Designing a Minibinder for the Small Subunit of Nitrite Reductase

The target was the small subunit of a bacterial nitrite reductase (NADH), with the sequence: MSNWTRICDYEAMLPERGVCALVGGEQVAVFRTHDGTLHALGNRDPFSGAYVLSRGIVGTRKGEPTVASPLHKQVFSLVSGRCLDEEAVSVPVYPVRVADGAVEVGA

Its binding site combined a largely nonpolar patch of strands with neighboring loop and helix residues. The starting minibinder had 63 residues: SSREAYKEAVKIIKKKFKEKGPNLMYDPNDPDASKLDKEQFTEEELEIVRKNAPEEAEQYGLQ

Predicted complex (target, then binder):
């Protein structure tokens, strides 16, 4: 059974910016890249333990969309959740979609 | 440890957002939308949050 949580209107998402929502008791960071695509990651920075990834800097590395932690500057793929600077480290990736103009995150 | 104390502060904050209902915890476009009501916290809860998660306390209006 799929469980989708509406977090905001799609038009409320700023390109290259993140928001954070509570989805099933977890903090989930959701980002909109400049091309309008949505990505959802766990909000916890695994290097610091702080819940800050939604405040991270969205970017691109070798064509792949990324977010850099605001505290430790480690870079995570928005597609895979993998840290690009330390292969063994990753953050969870969540399904995300637009349904009837709303951003929804899947758990 | 300081990580454990921070996690406790974060658990308190998450509980209040859960009770408030479906709202963003962080929205750079509308920072007031994620403010919490201090009156929903006990004094002990506020002390833990302010001491161990001061940036979150500021973000959520709990200073």
């Amino acid at each position: 059974m799929s469980n989708w949580t509406r977090i905001c209107d799609y038009e409320a998402m700023l390109p290259e910016r993140g928001v954070c929502a509570l989805v099933g008791g977890e903090q989930v960071a959701v980002f909109r890249t400049h091309d309008g695509t949505l990505h959802a990651l766990g909000n916890r920075d695994p290097f610091s333990g702080a819940y800050v990834l939604s405040r991270g800097i969205v970017g691109t590395r070798k064509g792949e969309p990324t977010v850099a932690s605001p505290l430790h500057k480690q870079v995570f793929s928005l597609v895979s959740g993998r840290c690009l600077d330390e292969e063994a480290v990753s953050v969870p990736v969540y399904p995300v979609r637009v349904a009837d103009g709303a951003v929804e995150v899947g758990a | 440890s300081s990580r454990e104390a921070y996690k406790e502060a974060v658990k308190i904050i998450k509980k209040k957002f859960k009770e408030k209902g479906p709202n963003l915890m962080y929205d750079p476009n509308d920072p007031d939308a994620s403010k919490l009501d201090k009156e929903q916290f006990t004094e002990e809860e506020l002390e833990i949050v302010r001491k161990n998660a001061p940036e979150e306390a500021e973000q959520y209006g709990l200073q």

In a binder loop, L24, M25 and Y26 lay against the target strand around V19, C20 and A21, while binder N29 touched target L14. From the binder's first helix, Y6 and V10 met target Y51, K14 met target L22, and R3 sat near target R44.

All structures and binding effects here were predicted by computation, and none was measured experimentally. Each round made substitutions in the best binder so far, called the reference, and compared the variant with it.

Round 1 combined K18H and P28R, and the modelled interaction got much weaker. In the reference, helix residue K18 had only grazed target L22, and loop residue P28 had brushed target R17, G18 and V19. The variant could not be placed reliably, so its contacts were unknown. Arginine may have been repelled by target R17, or losing proline may have loosened the loop.

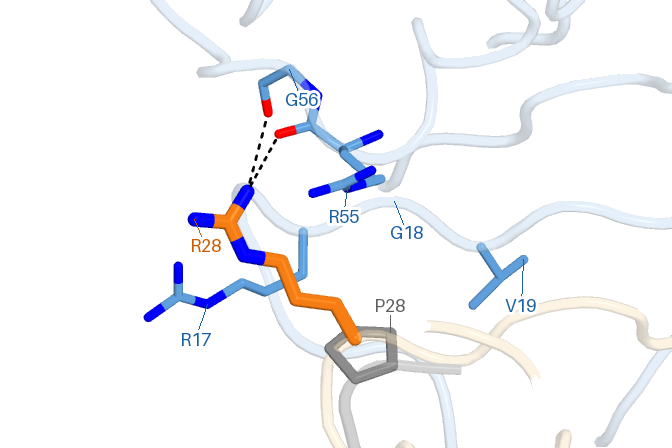
P28R beside target R17, G18, V19 and R55, with the old side chain gray, the new one orange and target residues blue. The close-ups each come from a single predicted structure, whose polar contacts are dashed; only those that persist from model to model count as bonds in the text.

Round 2, K18N with L24I, was computed to be unfavorable. Binder L24 had nestled against target I7, V19 and A21. Isoleucine is just as nonpolar but branches closer to the backbone, which may have suited this patch less well. No dependable model of the complex emerged, and a contribution from K18N could not be excluded.

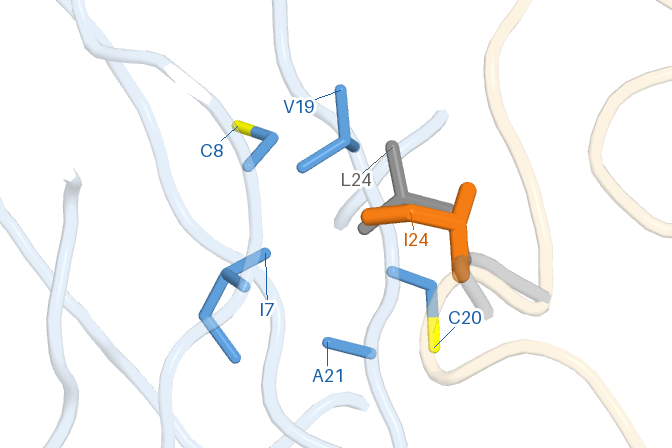
L24I beside target I7, V19 and A21.

In round 3, L24F and E55R made the modelled interaction far weaker. Binder E55, in the third helix, had no consistent contact with the target, so a plausible cause was the bulky ring crowding the patch that L24 had occupied. Without a reliable placement, an effect of the charge reversal also remained possible.

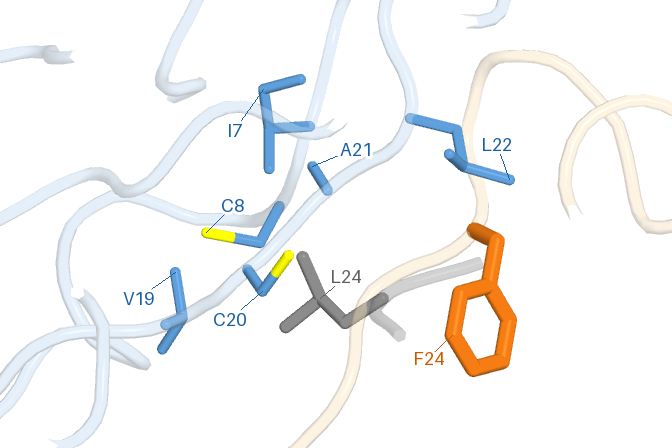
L24F with target I7, V19, A21 and L22.

Round 4 paired F17S with Y26E and was computed to be highly unfavorable. Binder Y26 had lain across target G18, V19, C20, S54 and R55, with a hydrogen bond between its backbone and that of C20. Glutamate might attract target R55, but probably could not replace the ring's broad surface. Binder F17, in the first helix, had only skimmed target L22. The new contacts were unresolved.

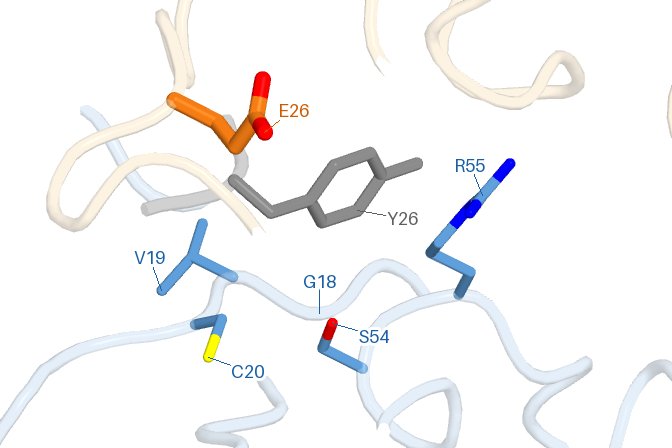
Y26E among target G18, V19, C20, S54 and R55.

With F17A and L24A in round 5, the modelled interaction got much weaker, and the binder had no well-defined position. Both substitutions cut a large nonpolar side chain back to a methyl group. Binder A24 was probably too short to span target I7, V19 and A21, while removing the F17 ring may have disturbed the binder's own packing.

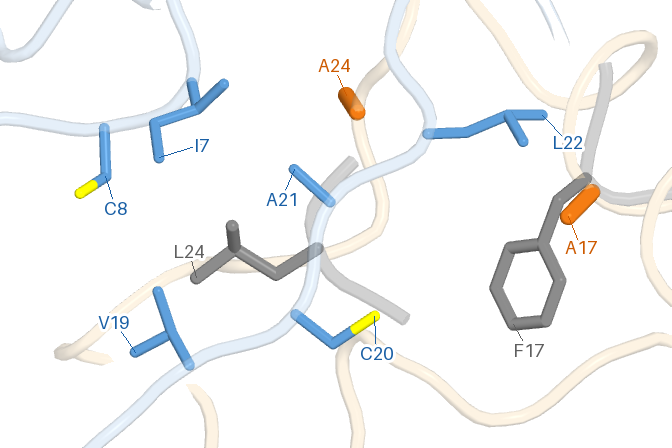
L24A and F17A overlaid on the reference pose, near target I7, V19, A21 and L22.

Round 6 introduced L24I and M25Y, a pair computed to be strongly unfavorable. Binder M25 had shared a backbone hydrogen bond with target C20 and fitted against C20, L22 and Q27. The variant's arrangement was uncertain, but the loss exceeded that in round 2, which also included L24I. This suggested that a rigid tyrosine ring fitted less well than flexible methionine.

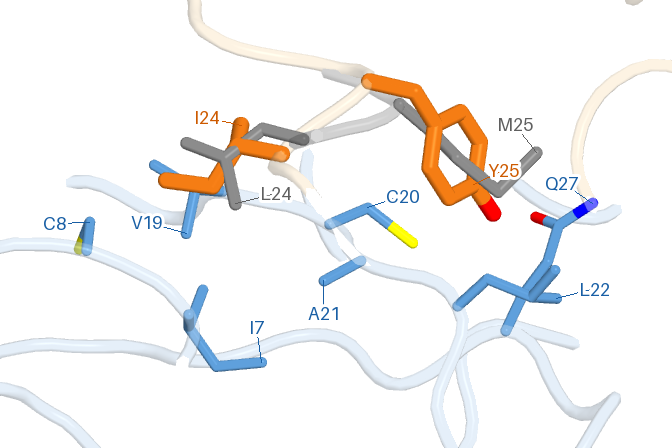
M25Y and L24I beside target I7, V19, C20, L22 and Q27.

In round 7, R3L and V10F greatly weakened the modelled interaction. Binder R3 had hydrogen-bonded to the backbone of target S48, despite lying near the like charge of target R44. Farther along the helix, V10 had rested on target Y51, where phenylalanine may have been too large. There was no trustworthy structure in which to check this.

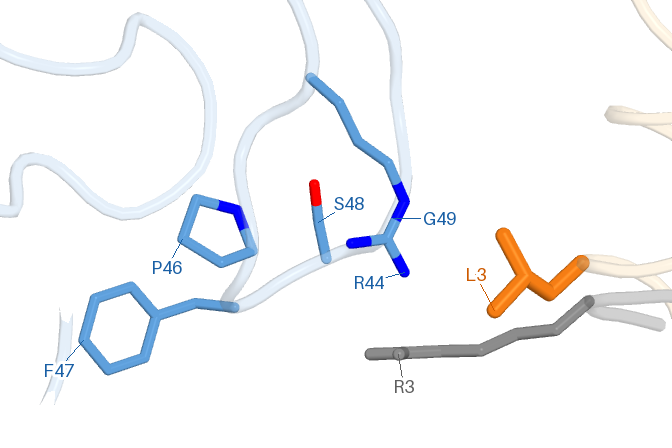
R3L near target R44, F47 and S48.

Round 8, R3H with V10F, was also computed to be highly unfavorable and left the binding geometry undetermined. Similar outcomes with such different residues at binder position 3 cast suspicion on the shared phenylalanine next to target Y51, although V10F was never tested alone.

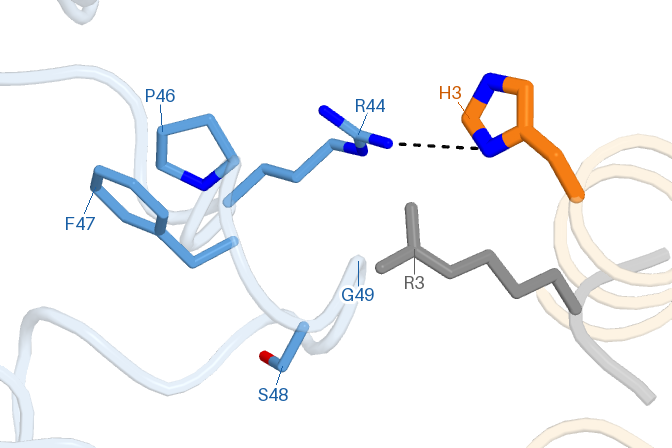
R3H near target R44, F47 and S48.

Round 9 brought L24F and M25F, and the modelled interaction got far weaker. The original binder side chains had together covered target I7, Q27 and the strand from V19 to L22. Adjacent rings may have held the loop too far out to bond with the backbone of target C20, though no replacement contacts could be assigned.

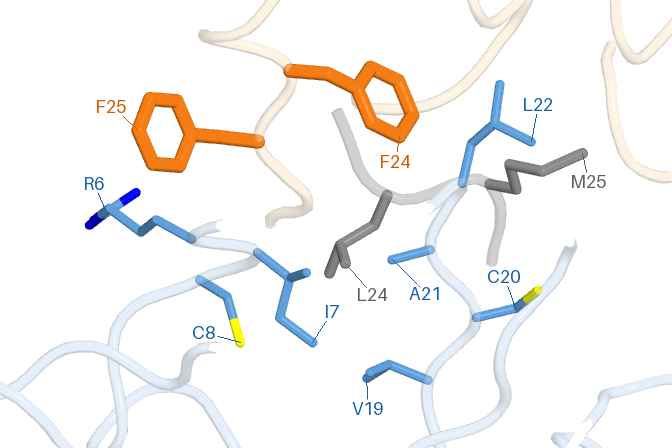
L24F and M25F overlaid on the reference pose, near target I7, V19, C20, A21 and L22.

F17P and Y26F, in round 10, were computed to be very unfavorable. Y26F removed only the hydroxyl from the ring near target S54 and R55, whereas F17P put a proline, which lacks a backbone NH, into the first helix. Helix distortion was a reasonable explanation, but with no credible complex to inspect, a role for the hydroxyl remained open.

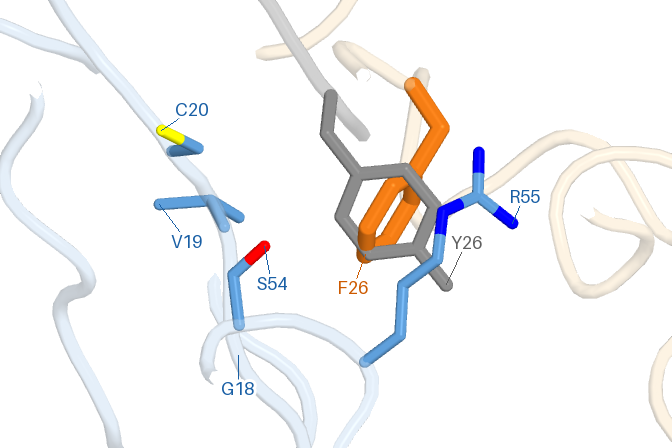
Y26F among target G18, V19, C20, S54 and R55.

Round 11 combined Y26M and P28R, leaving the modelled interaction much weaker and the binder's placement unclear. Methionine lacked the flat ring that had lain between the target strand and target R55. As in round 1, P28R may also have relaxed the loop or brought positive charge too near target R17.

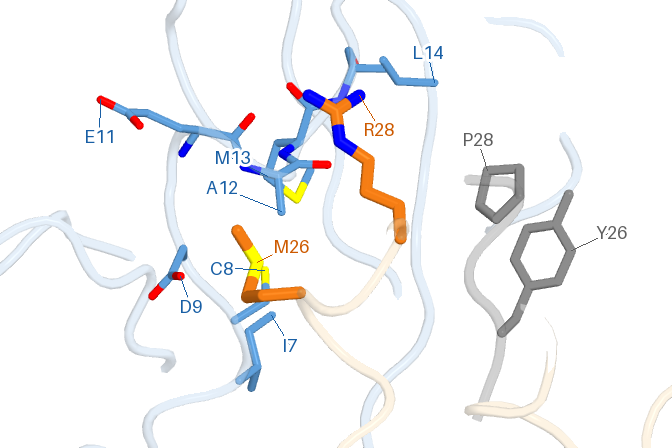
Y26M and P28R overlaid on the reference pose, with target I7, C8, A12 and L14.

In round 12, K14Y with L24I was computed to be unfavorable. Binder K14 had leaned on target L22 and hydrogen-bonded to the backbone of target G25. What tyrosine did there could not be established. The setback resembled round 2, so the shared L24I may have contributed to both.

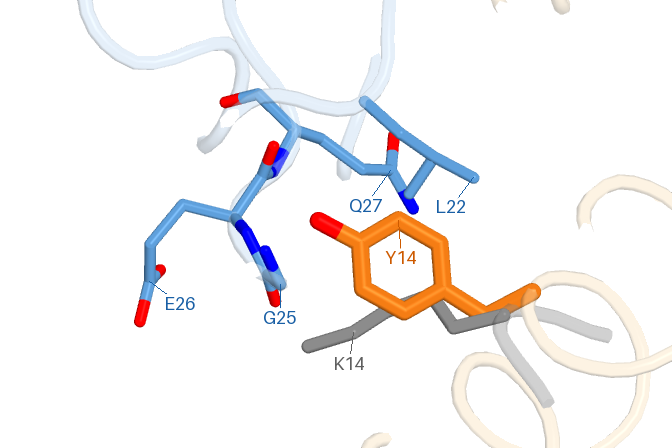
K14Y beside target L22, G25 and Q27.

Round 13 introduced R3V and K14V, and the modelled interaction got much stronger. Binder V3 made no lasting target contact, giving up the bond to target S48 but removing a positive charge near target R44. Binder V14 lost the bond to target G25 and sat against target L22 and Q27. In the binder loop, N23 gained contact with target T5 and D27 with target V19, while L24 left target A21 and Y26 left target G18.

Relief of repulsion and compact nonpolar packing could both have helped. Rounds 7 and 8 had also removed R3, but V10F may have masked any benefit. The variant with R3V and K14V became the reference.

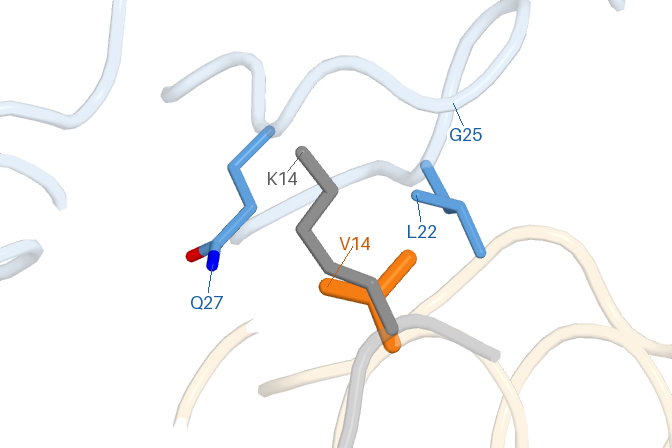
K14V beside target L22, G25 and Q27.

L24V and Y26W, in round 14, left the modelled interaction about the same. Binder V24 still touched target I7 but no longer V19. Binder W26 kept the backbone bond to target C20, though its packing narrowed to target R55. These reduced contacts did not explain the even outcome, and neither substitution was retained.

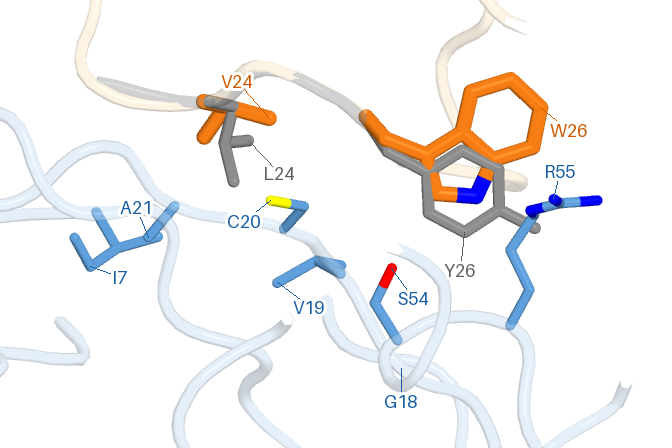
Y26W and L24V with target I7, V19, C20, S54 and R55.

Round 15, N23I with Y26D, was computed to be strongly unfavorable. Binder N23, in the loop, had touched target T5, hydrogen-bonded to the backbone of target R6 and paired its own backbone with that of target L22. How the variant sat on the target was uncertain. As in round 4, exchanging the Y26 ring for an acid was a likely cost, possibly compounded by losing the asparagine amide.

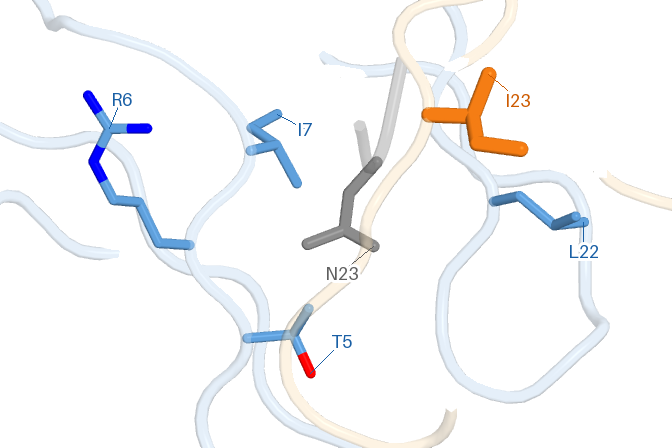
N23I beside target T5, R6, I7 and L22.

In round 16, V10I and V14Q were computed to be roughly neutral. Binder I10 stayed on target Y51, while Q14 kept contact with target L22 and Q27 and added hydrogen bonds to Q27 and the G25 backbone. Binder L24 regained target A21, and binder D27 lost target V19. The new bonds may only have repaid the cost of taking a polar group out of water. The reference was unchanged.

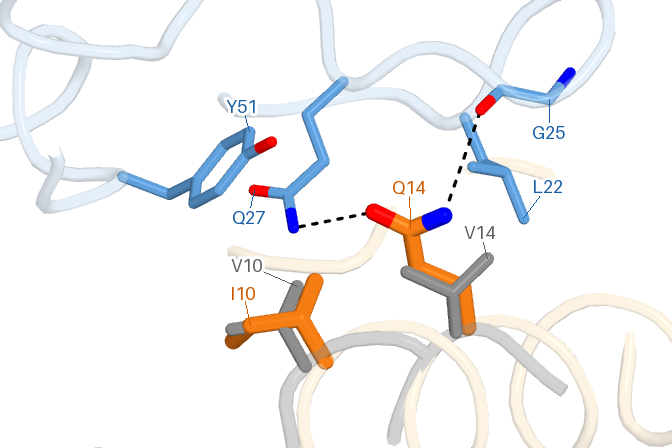
V14Q and V10I with target L22, G25, Q27 and Y51.

With F17Y and N29L in round 17, the modelled interaction got far weaker. Binder L29 still touched target L14, while Y17 lost the glancing contact with target L22. Binder Y26 regained target G18, but binder N23 lost its packing against target T5 and its bonds to target R6 and L22. Either substitution might therefore have shifted the start of the loop, and neither was kept.

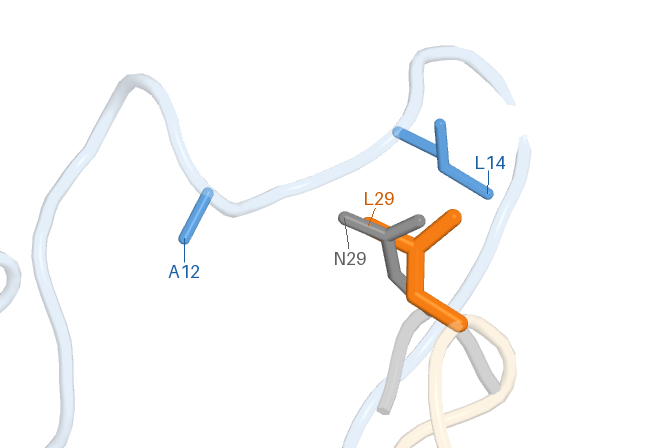
N29L beside target A12 and L14.

Round 18 combined N23D and M25S and was computed to be highly unfavorable. Serine probably could not cover target C20, L22 and Q27 as methionine had, and aspartate lacked asparagine's side-chain hydrogen-bond donor near the backbone of target R6. The variant's contacts could not be determined, and the reference stayed as it was.

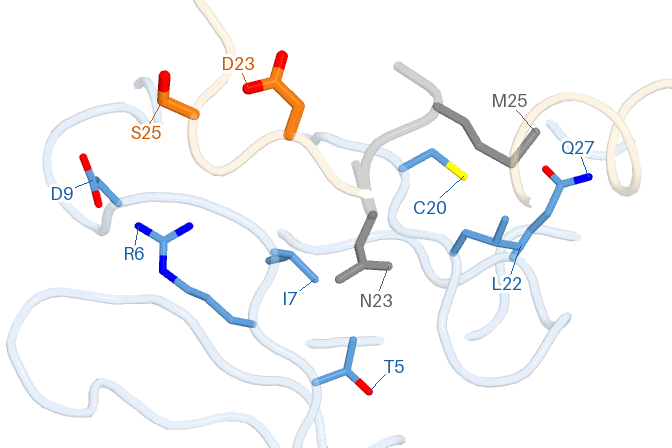
N23D and M25S overlaid on the reference pose, near target T5, R6, C20, L22 and Q27.

Round 19 paired K7E with N23Q and was computed to be favorable. In the binder's first helix, K7 had made no persistent target contact, whereas E7 formed a salt bridge with target R44 and both hydrogen-bonded to and rested against target Y51. Binder Q23 gave up the contacts with target T5, R6 and L22. Elsewhere in the binder, L24 recovered target A21, Y26 recovered target G18, and D27 left target V19. The new charge pairing seemed the most direct explanation, although the substitutions were not tested separately. Both were carried forward.

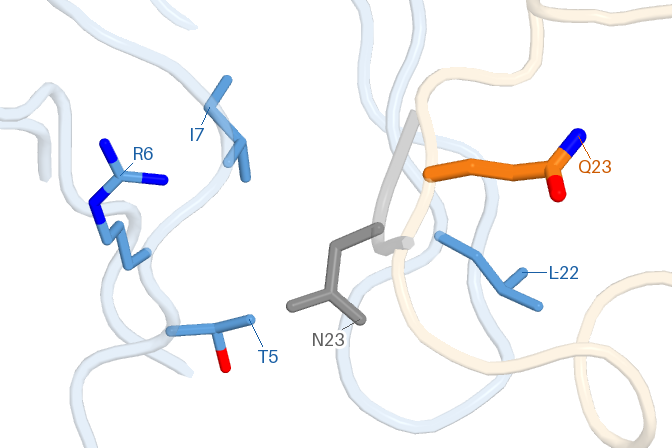
N23Q beside target T5, R6, I7 and L22.

The best design carried R3V, K7E, K14V and N23Q, and its modelled interaction was much stronger than that of the start. Its sequence was: SSVEAYEEAVKIIVKKFKEKGPQLMYDPNDPDASKLDKEQFTEEELEIVRKNAPEEAEQYGLQ

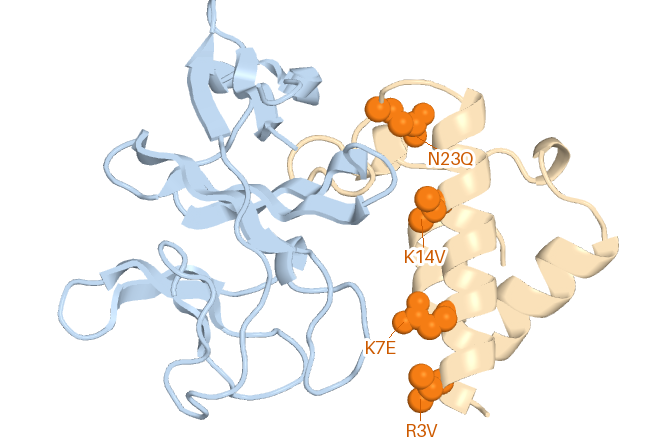
The final complex, with the target pale blue, the binder pale orange and side chains that differ from the start as orange spheres.

The predictions favored a binder loop whose backbone paired with target C20, carrying a medium aliphatic side chain such as leucine at position 24, flexible methionine at 25 and an aromatic ring at 26. Binder P28 and N29 extended this surface to target R17 and L14. On the first helix, the predictions favored Y6 and a compact aliphatic residue at 10 against target Y51, an acid at 7 facing target R44, an uncharged residue at 3, and valine or glutamine at 14 beside target L22, which binder K18 also touched. Although the evidence came from paired substitutions, it argued for keeping binder F17 and avoiding rings at positions 10, 24 and 25, very small side chains at 24 and 25, nonaromatic residues at 26, and positive charge near target R17 or R44.